The target is a response regulator from Sphingomonadales.

Target sequence: MRPPGGSTIHTIPLYLVEDDPAVALSLGALLRVDNLLTHHFASADLFLAALESIPPGCVLMDIHMAGTDGIAALQMLRERGRPWPVIIMTGCPDEHTEQLARSCGAVEFLYKPFGREELIRAINEVLPLVPLEQVSSPA

Starting minibinder sequence: SIEIFEKLGISEEEMKAMGEEFLKFLKKKKKEDPEQAEKYAFLINTLEFLLEEGLYELAGILIYEYQQ

The predicted pose of the binder on its target:
């Protein structure tokens, strides 16, 4: 665990759950330009396994991944009591899939491929939804 | 950032030129591999933005990390 540098109140984690390393690198580079801290998980299963050790943040979740898909991951995140805002990233707009994701608690969608402007706008719209947590988590 | 330039022995000018050549490569790959066009589109969009903004260190980091 890295200690917070400077003011922790101005650093809200972004969790990028994306199994394509080129997409993850690209999105990480764009977010770095805007001084947004990004934590990349190469699968939903890795993200879910880390939940007990990471603070609340905004989740960028790819819908189609090997293993646990993004909708299943969103459901499990909610079942574990995490109301963190989830932005779903999808390459194939599908009204049924979008309605399902929203019913599970997705708050926004990004349609691949998207650029910096769409990405930053979506994040800024949902950042106020990130829960404020105590400095230390109950064990 | 600065460590990447020093480690590679590459000037900012050279990094810009490498970025422009890598952009050509990515555009070619996107045409050649439509099944992976989405990932190449992300790389292209990011690299174009970084080069347009003069963020050549970040462009170099992107290139370096892609090759790993």
């Amino acid at each position: 665990m890295r200690p917070p540098g400077g003011s922790t109140i101005h650093t809200i984690p972004l969790y990028l759950v994306e199994d394509d390393p080129a997409v993850a690198l690209s999105l990480g580079a764009l977010l770095r330009v805007d001084n947004l801290l990004t934590h990349h998980f190469a699968s939903a299963d890795l993200f879910l396994a880390a939940l007990e050790s990471i603070p609340p943040g905004c989740v960028l979740m790819d819908i189609h991944m090997a293993g646990t898909d993004g909708i299943a991951a969103l459901q499990m995140l909610r079942e574990r009591g995490r109301p963190w805002p989830v932005i779903i990233m999808t390459g194939c707009p599908d009204e049924h899939t979008e309605q399902l994701a929203r019913s599970c608690g997705a708050v926004e969608f990004l349609y691949k491929p998207f650029g910096r402007e769409e990405l930053i706008r979506a994040i800024n719209e949902v950042l106020p939804l990130v829960p404020l947590e105590q400095v230390s988590s109950p064990a | 950032s600065i460590e990447i330039f020093e480690k590679l022995g590459i000037s900012e000018e050279e990094m810009k030129a490498m970025g422009e050549e890598f952009l050509k490569f990515l555009k070619k790959k996107k045409k050649e591999d439509p099944e992976q066009a989405e990932k190449y589109a992300f790389l292209i969009n990011t690299l174009e933005f970084l080069l347009e903004e003069g963020l050549y260190e970040l462009a170099g980091i992107l290139i370096y990390e892609y090759q790993q």

All the structures and binding outcomes here are computed, and none is measured.

We begin with two edits to the binder, Phe49 to Gln and Ile61 to Met. If these were made, binding would probably be severely compromised. Phe49, on the binder's third helix, lies against the target's Val33 and Arg116, while Ile61, on the fourth, only grazes the target's Arg32. The model cannot place the variant reliably, so we have no new contacts to read. Trading a ring for a polar amide seems the likelier cause, but the edits come together, so that is an inference.

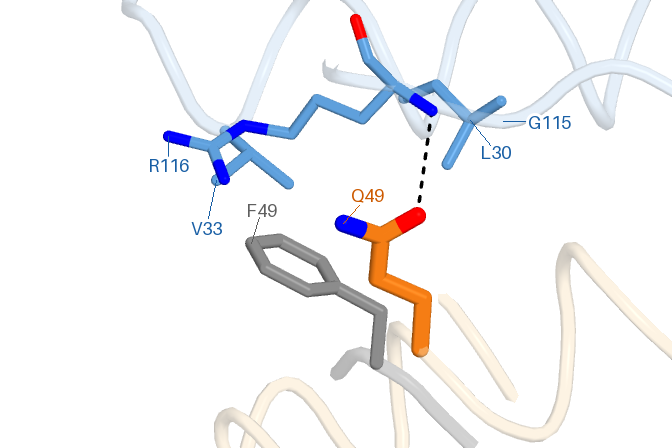
Phe49 to Gln near the target's Leu30, Val33 and Arg116, with the old side chain gray, the new one orange and target residues blue. The close-ups each come from a single predicted structure, whose polar contacts are dashed; the discussion ignores those that don't recur across predictions.

Next, still from the starting design, come Phe42 to Tyr and Phe49 to Lys. When these are modeled, the complex is greatly destabilized. The binder's Phe42, also on the third helix, nestles among the target's Val23, Leu27, Lys112, Pro113 and Phe114. No dependable pose emerges for the variant. Tyrosine may push a hydroxyl into that largely nonpolar pocket, and lysine may bring a positive charge near the target's Arg116. Either could be costly.

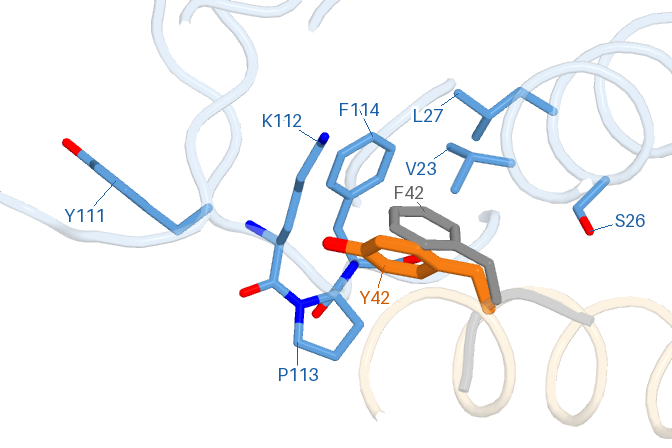
Phe42 to Tyr, with the variant laid onto the earlier design's pose, beside the target's Val23, Leu27, Pro113 and Phe114.

Now take Leu43 to Ile with Glu65 to Phe. In terms of predicted binding, this is a long step backward from the best design so far. The binder's Leu43 rests on the target's Ala22, and Glu65, on the fourth helix, on the target's Leu25. You might expect a phenylalanine to suit a leucine neighbor, and isoleucine differs from leucine only in its branching. Yet the variant's placement is uncertain, and the old contacts don't tell us why.

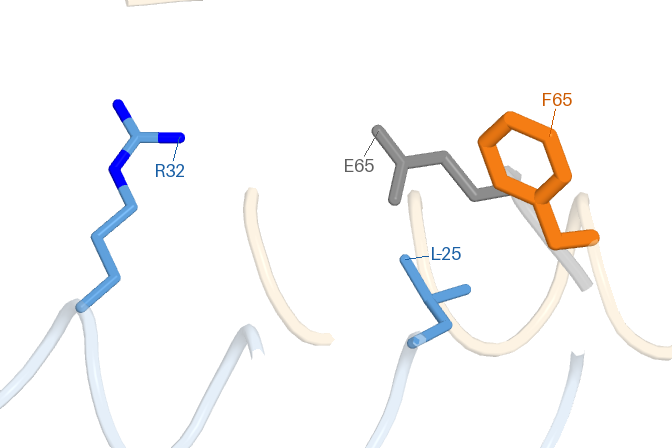
Glu65 to Phe, shown with the target's Leu25 and Arg32.

The next trial pairs Ala41 to Gly with Glu65 to Val. Our model estimates that this diminishes binding, and it offers no trustworthy pose. The binder's Ala41 touches the target's Pro113. Glycine gives up that methyl group and tends to loosen a helix, while valine, at the position facing the target's Leu25, is also a poorer helix former than glutamate. Both helices may suffer.

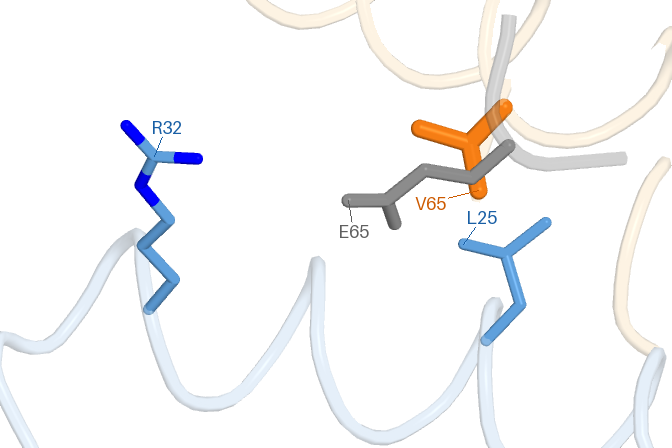
Glu65 to Val, next to the target's Leu25 and Arg32.

The variant with Thr46 to Glu and Phe49 to Met is predicted to engage the target much less strongly than the best design so far. The binder's Thr46 sits against the target's Ser26 and Leu30 and hydrogen bonds to the backbone of Ser26. With no settled pose, we can only infer that a long, charged glutamate fits this close spot badly. Methionine keeps position 49 nonpolar but lacks the ring's flat face, which may also matter.

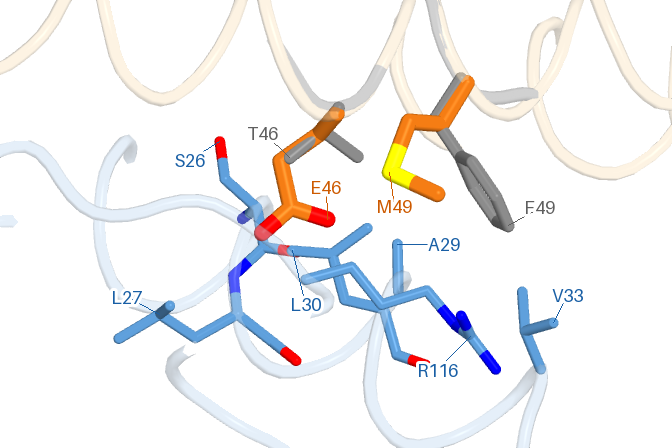
Thr46 to Glu and Phe49 to Met, with the variant laid onto the earlier design's pose, near the target's Ser26, Leu30, Val33 and Arg116.

What we model now is a single edit, Phe42 to Ser, and it appears to impair binding severely. The binder no longer has a well-defined place on the target. This time we can assign the loss to one position. Phenylalanine reaches from the target's helical Val23 and Leu27 across to its loop at Lys112, Pro113 and Phe114, and a small, polar serine presumably leaves that space empty.

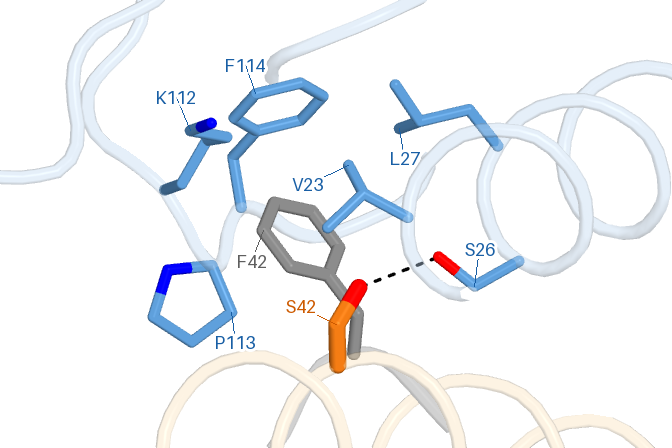
Phe42 to Ser, among the target's Val23, Leu27, Lys112, Pro113 and Phe114.

If Phe42 to Ser were combined with Glu65 to Arg, binding would probably be badly compromised too. Again the model settles on no pose. Reversing the charge beside the target's Leu25 does not make up for the missing ring, and since the serine alone is so damaging, we learn little about the arginine.

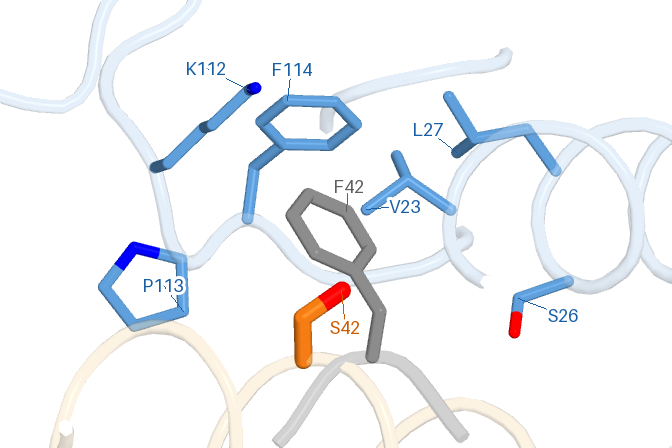
Phe42 to Ser in this paired variant, with the target's Val23, Leu27 and Phe114.

Then we have Glu38 to Ile with Phe42 to Asn. When this pair is modeled, the complex is destabilized, and its arrangement is unclear. The binder's Glu38, a helical turn before Phe42, lies along the target's Lys112 and forms a salt bridge with it. Isoleucine cannot make that bridge, and asparagine offers the nonpolar pocket a short, polar group. This trial alone cannot separate the two effects.

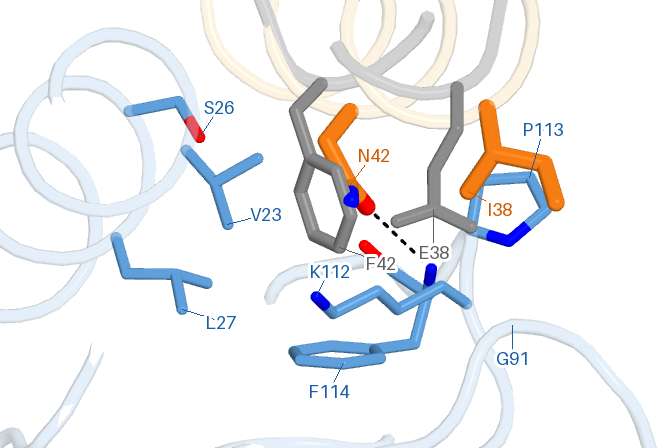
Phe42 to Asn and Glu38 to Ile, near the target's Val23, Gly91, Lys112 and Phe114.

Now consider Glu38 to Ile by itself. In terms of predicted binding, it is a large improvement over the best design so far. The salt bridge goes, but the isoleucine still leans on the target's Lys112. A lysine has a long hydrocarbon stem, and covering it may be worth more than a charge pair exposed to water. This also points to Asn42 as the trouble in the previous trial. We carry Ile38 forward.

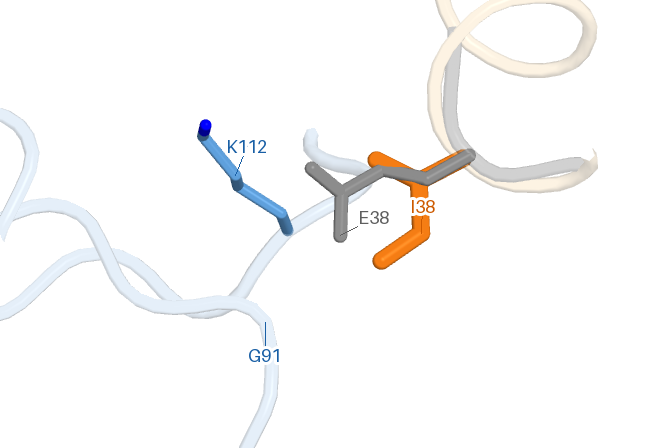
Glu38 to Ile, beside the target's Gly91 and Lys112.

On that new background we try Leu50 to Phe. Our model estimates that binding is essentially unchanged. Leu50, on the binder's third helix, only brushes the target's Val33, whereas the phenylalanine settles against both Ala29 and Val33. So there seems to be room for a ring, but added contact need not bring a gain, and the contacts don't say why. We keep the leucine.

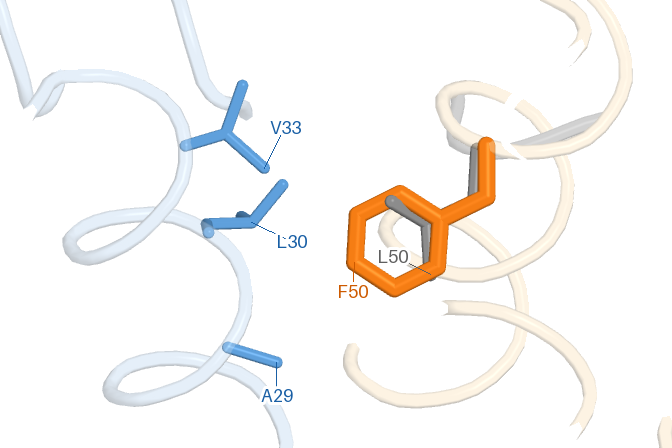
Leu50 to Phe, with the target's Ala29, Leu30 and Val33.

The variant with Ile2 to Glu and Leu58 to Gln is predicted to engage the target more strongly than the best design so far. Position 2, on the binder's first helix, has no lasting contact with the target before or after. Leu58, on the fourth, rests on the target's Arg32, and glutamine lets that contact go. Meanwhile the hydrogen bond from the binder's Thr46 to the target's Ser26 backbone, which had lapsed, returns. Perhaps the binder seats a little differently, though we cannot credit either edit alone. Both are carried forward.

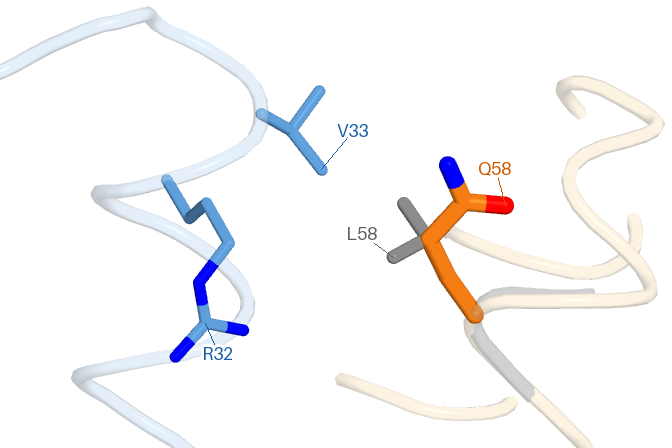
Leu58 to Gln, near the target's Arg32 and Val33.

What we model next is Phe42 to Trp, and it appears to impair binding greatly. Tryptophan keeps the phenylalanine's partners and adds the target's Ser26, including a backbone hydrogen bond. Elsewhere, the binder's Gln58 gains a hydrogen bond to the target's Arg32, and its Tyr66 meets the target's Leu25. But Ile38 comes off the target's Lys112, Ala41 comes off Pro113, and Thr46 loses its hydrogen bond. The larger ring seems to lever the third helix away from the target's loop.

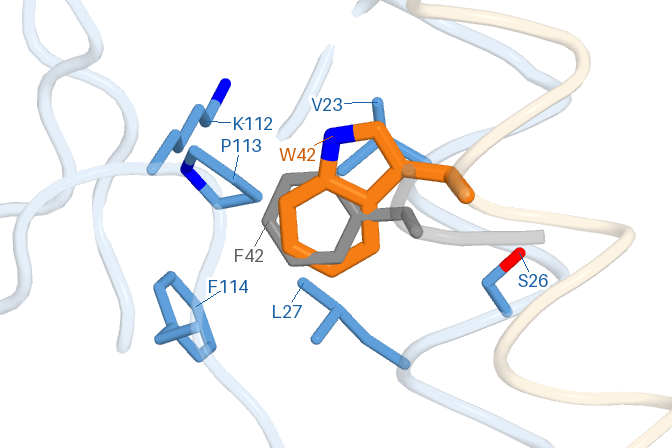
Phe42 to Trp, surrounded by the target's Val23, Ser26, Leu27, Lys112, Pro113 and Phe114.

If we made Phe42 to Val together with Tyr66 to Lys, binding would probably be heavily compromised. The binder's Tyr66, on the fourth helix, makes only glancing contact with the target's Leu25, so suspicion falls mainly on position 42. Valine is nonpolar but probably too short to fill the pocket. The variant has no reliable pose against which to check that idea.

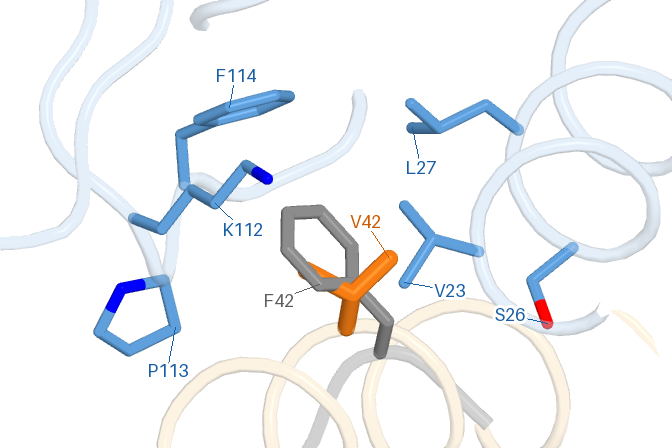
Phe42 to Val, with the target's Val23, Leu27, Pro113 and Phe114.

Staying with the fourth helix, we take Leu62 to Phe and Glu65 to Asp. When these are modeled, the complex is stabilized. The binder's Leu62 touches just the target's Leu25, while phenylalanine spreads across Leu25, Ser26 and Ala29. Aspartate keeps glutamate's charge and its contact with Leu25. The ring's broader coverage of the target helix is a plausible explanation, although the edits are not tested apart. Both join the best design so far.

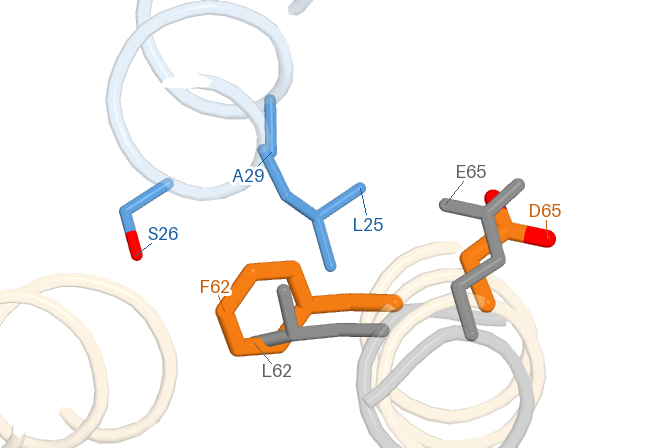
Leu62 to Phe and Glu65 to Asp, against the target's Leu25, Ser26 and Ala29.

Now we make one edit, Phe62 to Glu. In terms of predicted binding, this is a major step backward from the best design so far, and the binder's position becomes uncertain. The patch formed by the target's Leu25, Ser26 and Ala29 offers no positive charge to a carboxylate. Glutamate probably both gives up the ring's packing and pays a price for leaving water.

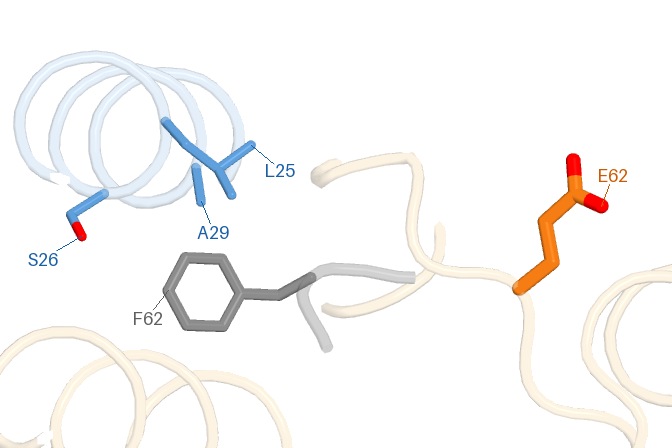
Phe62 to Glu, with the variant laid onto the earlier design's pose, by the target's Leu25, Ser26 and Ala29.

Next come Leu55 to Phe and Phe62 to Asn. Our model estimates that they sharply diminish binding. Position 55, in a binder loop, touches the target's Val33 with either side chain. Asn62 holds on to the target's Leu25 but no longer reaches Ser26 or Ala29. The binder's Gln58 moves onto the target's Ala29 and Val33, and its Phe49 loses Val33. A smaller, polar residue at 62 may cover too little, or the new ring at 55 may crowd Phe49.

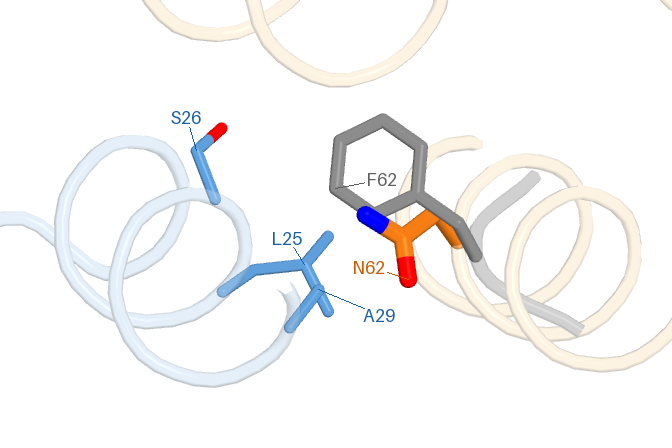
Phe62 to Asn, facing the target's Leu25, Ser26 and Ala29.

The best design overall therefore carries Ile2 to Glu, Glu38 to Ile, Leu58 to Gln, Leu62 to Phe and Glu65 to Asp. It is predicted to bind far better than the start, and the model is confident of its interface.

Final sequence: SEEIFEKLGISEEEMKAMGEEFLKFLKKKKKEDPEQAIKYAFLINTLEFLLEEGLYEQAGIFIYDYQQ

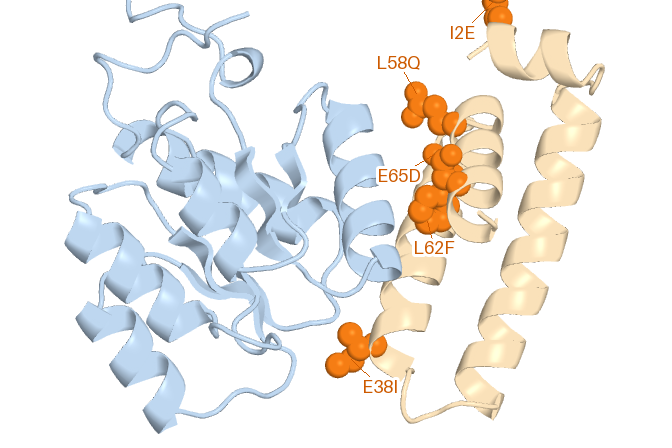
The whole final complex, with the target pale blue, the binder pale orange and the side chains that differ from the start as orange spheres.

So what does this target want? The predictions favor a largely nonpolar face built around the binder's Phe42, in the pocket lined by the target's Val23, Leu27, Lys112, Pro113 and Phe114. Serine and tryptophan each fail there alone, and tyrosine, asparagine and valine each fail in pairs. At binder position 38, they favor isoleucine against the target's Lys112 over a salt-bridging glutamate. At 62 they favor a nonpolar side chain, with phenylalanine covering the target's Leu25, Ser26 and Ala29.

The evidence elsewhere comes from paired edits, so it is softer. It favors keeping Phe49 against the target's Leu30, Val33 and Arg116, a compact Thr46 against Ser26 and Leu30, Ala41 on Pro113, Leu43 on Ala22, Leu55 on Val33, and an acidic residue at 65 beside Leu25. Binder positions 2 and 58 accept polar residues. The predictions argue against resizing the ring at 42, putting polar or charged groups at 42, 49 or 62, and assuming that an extra contact or hydrogen bond will strengthen binding.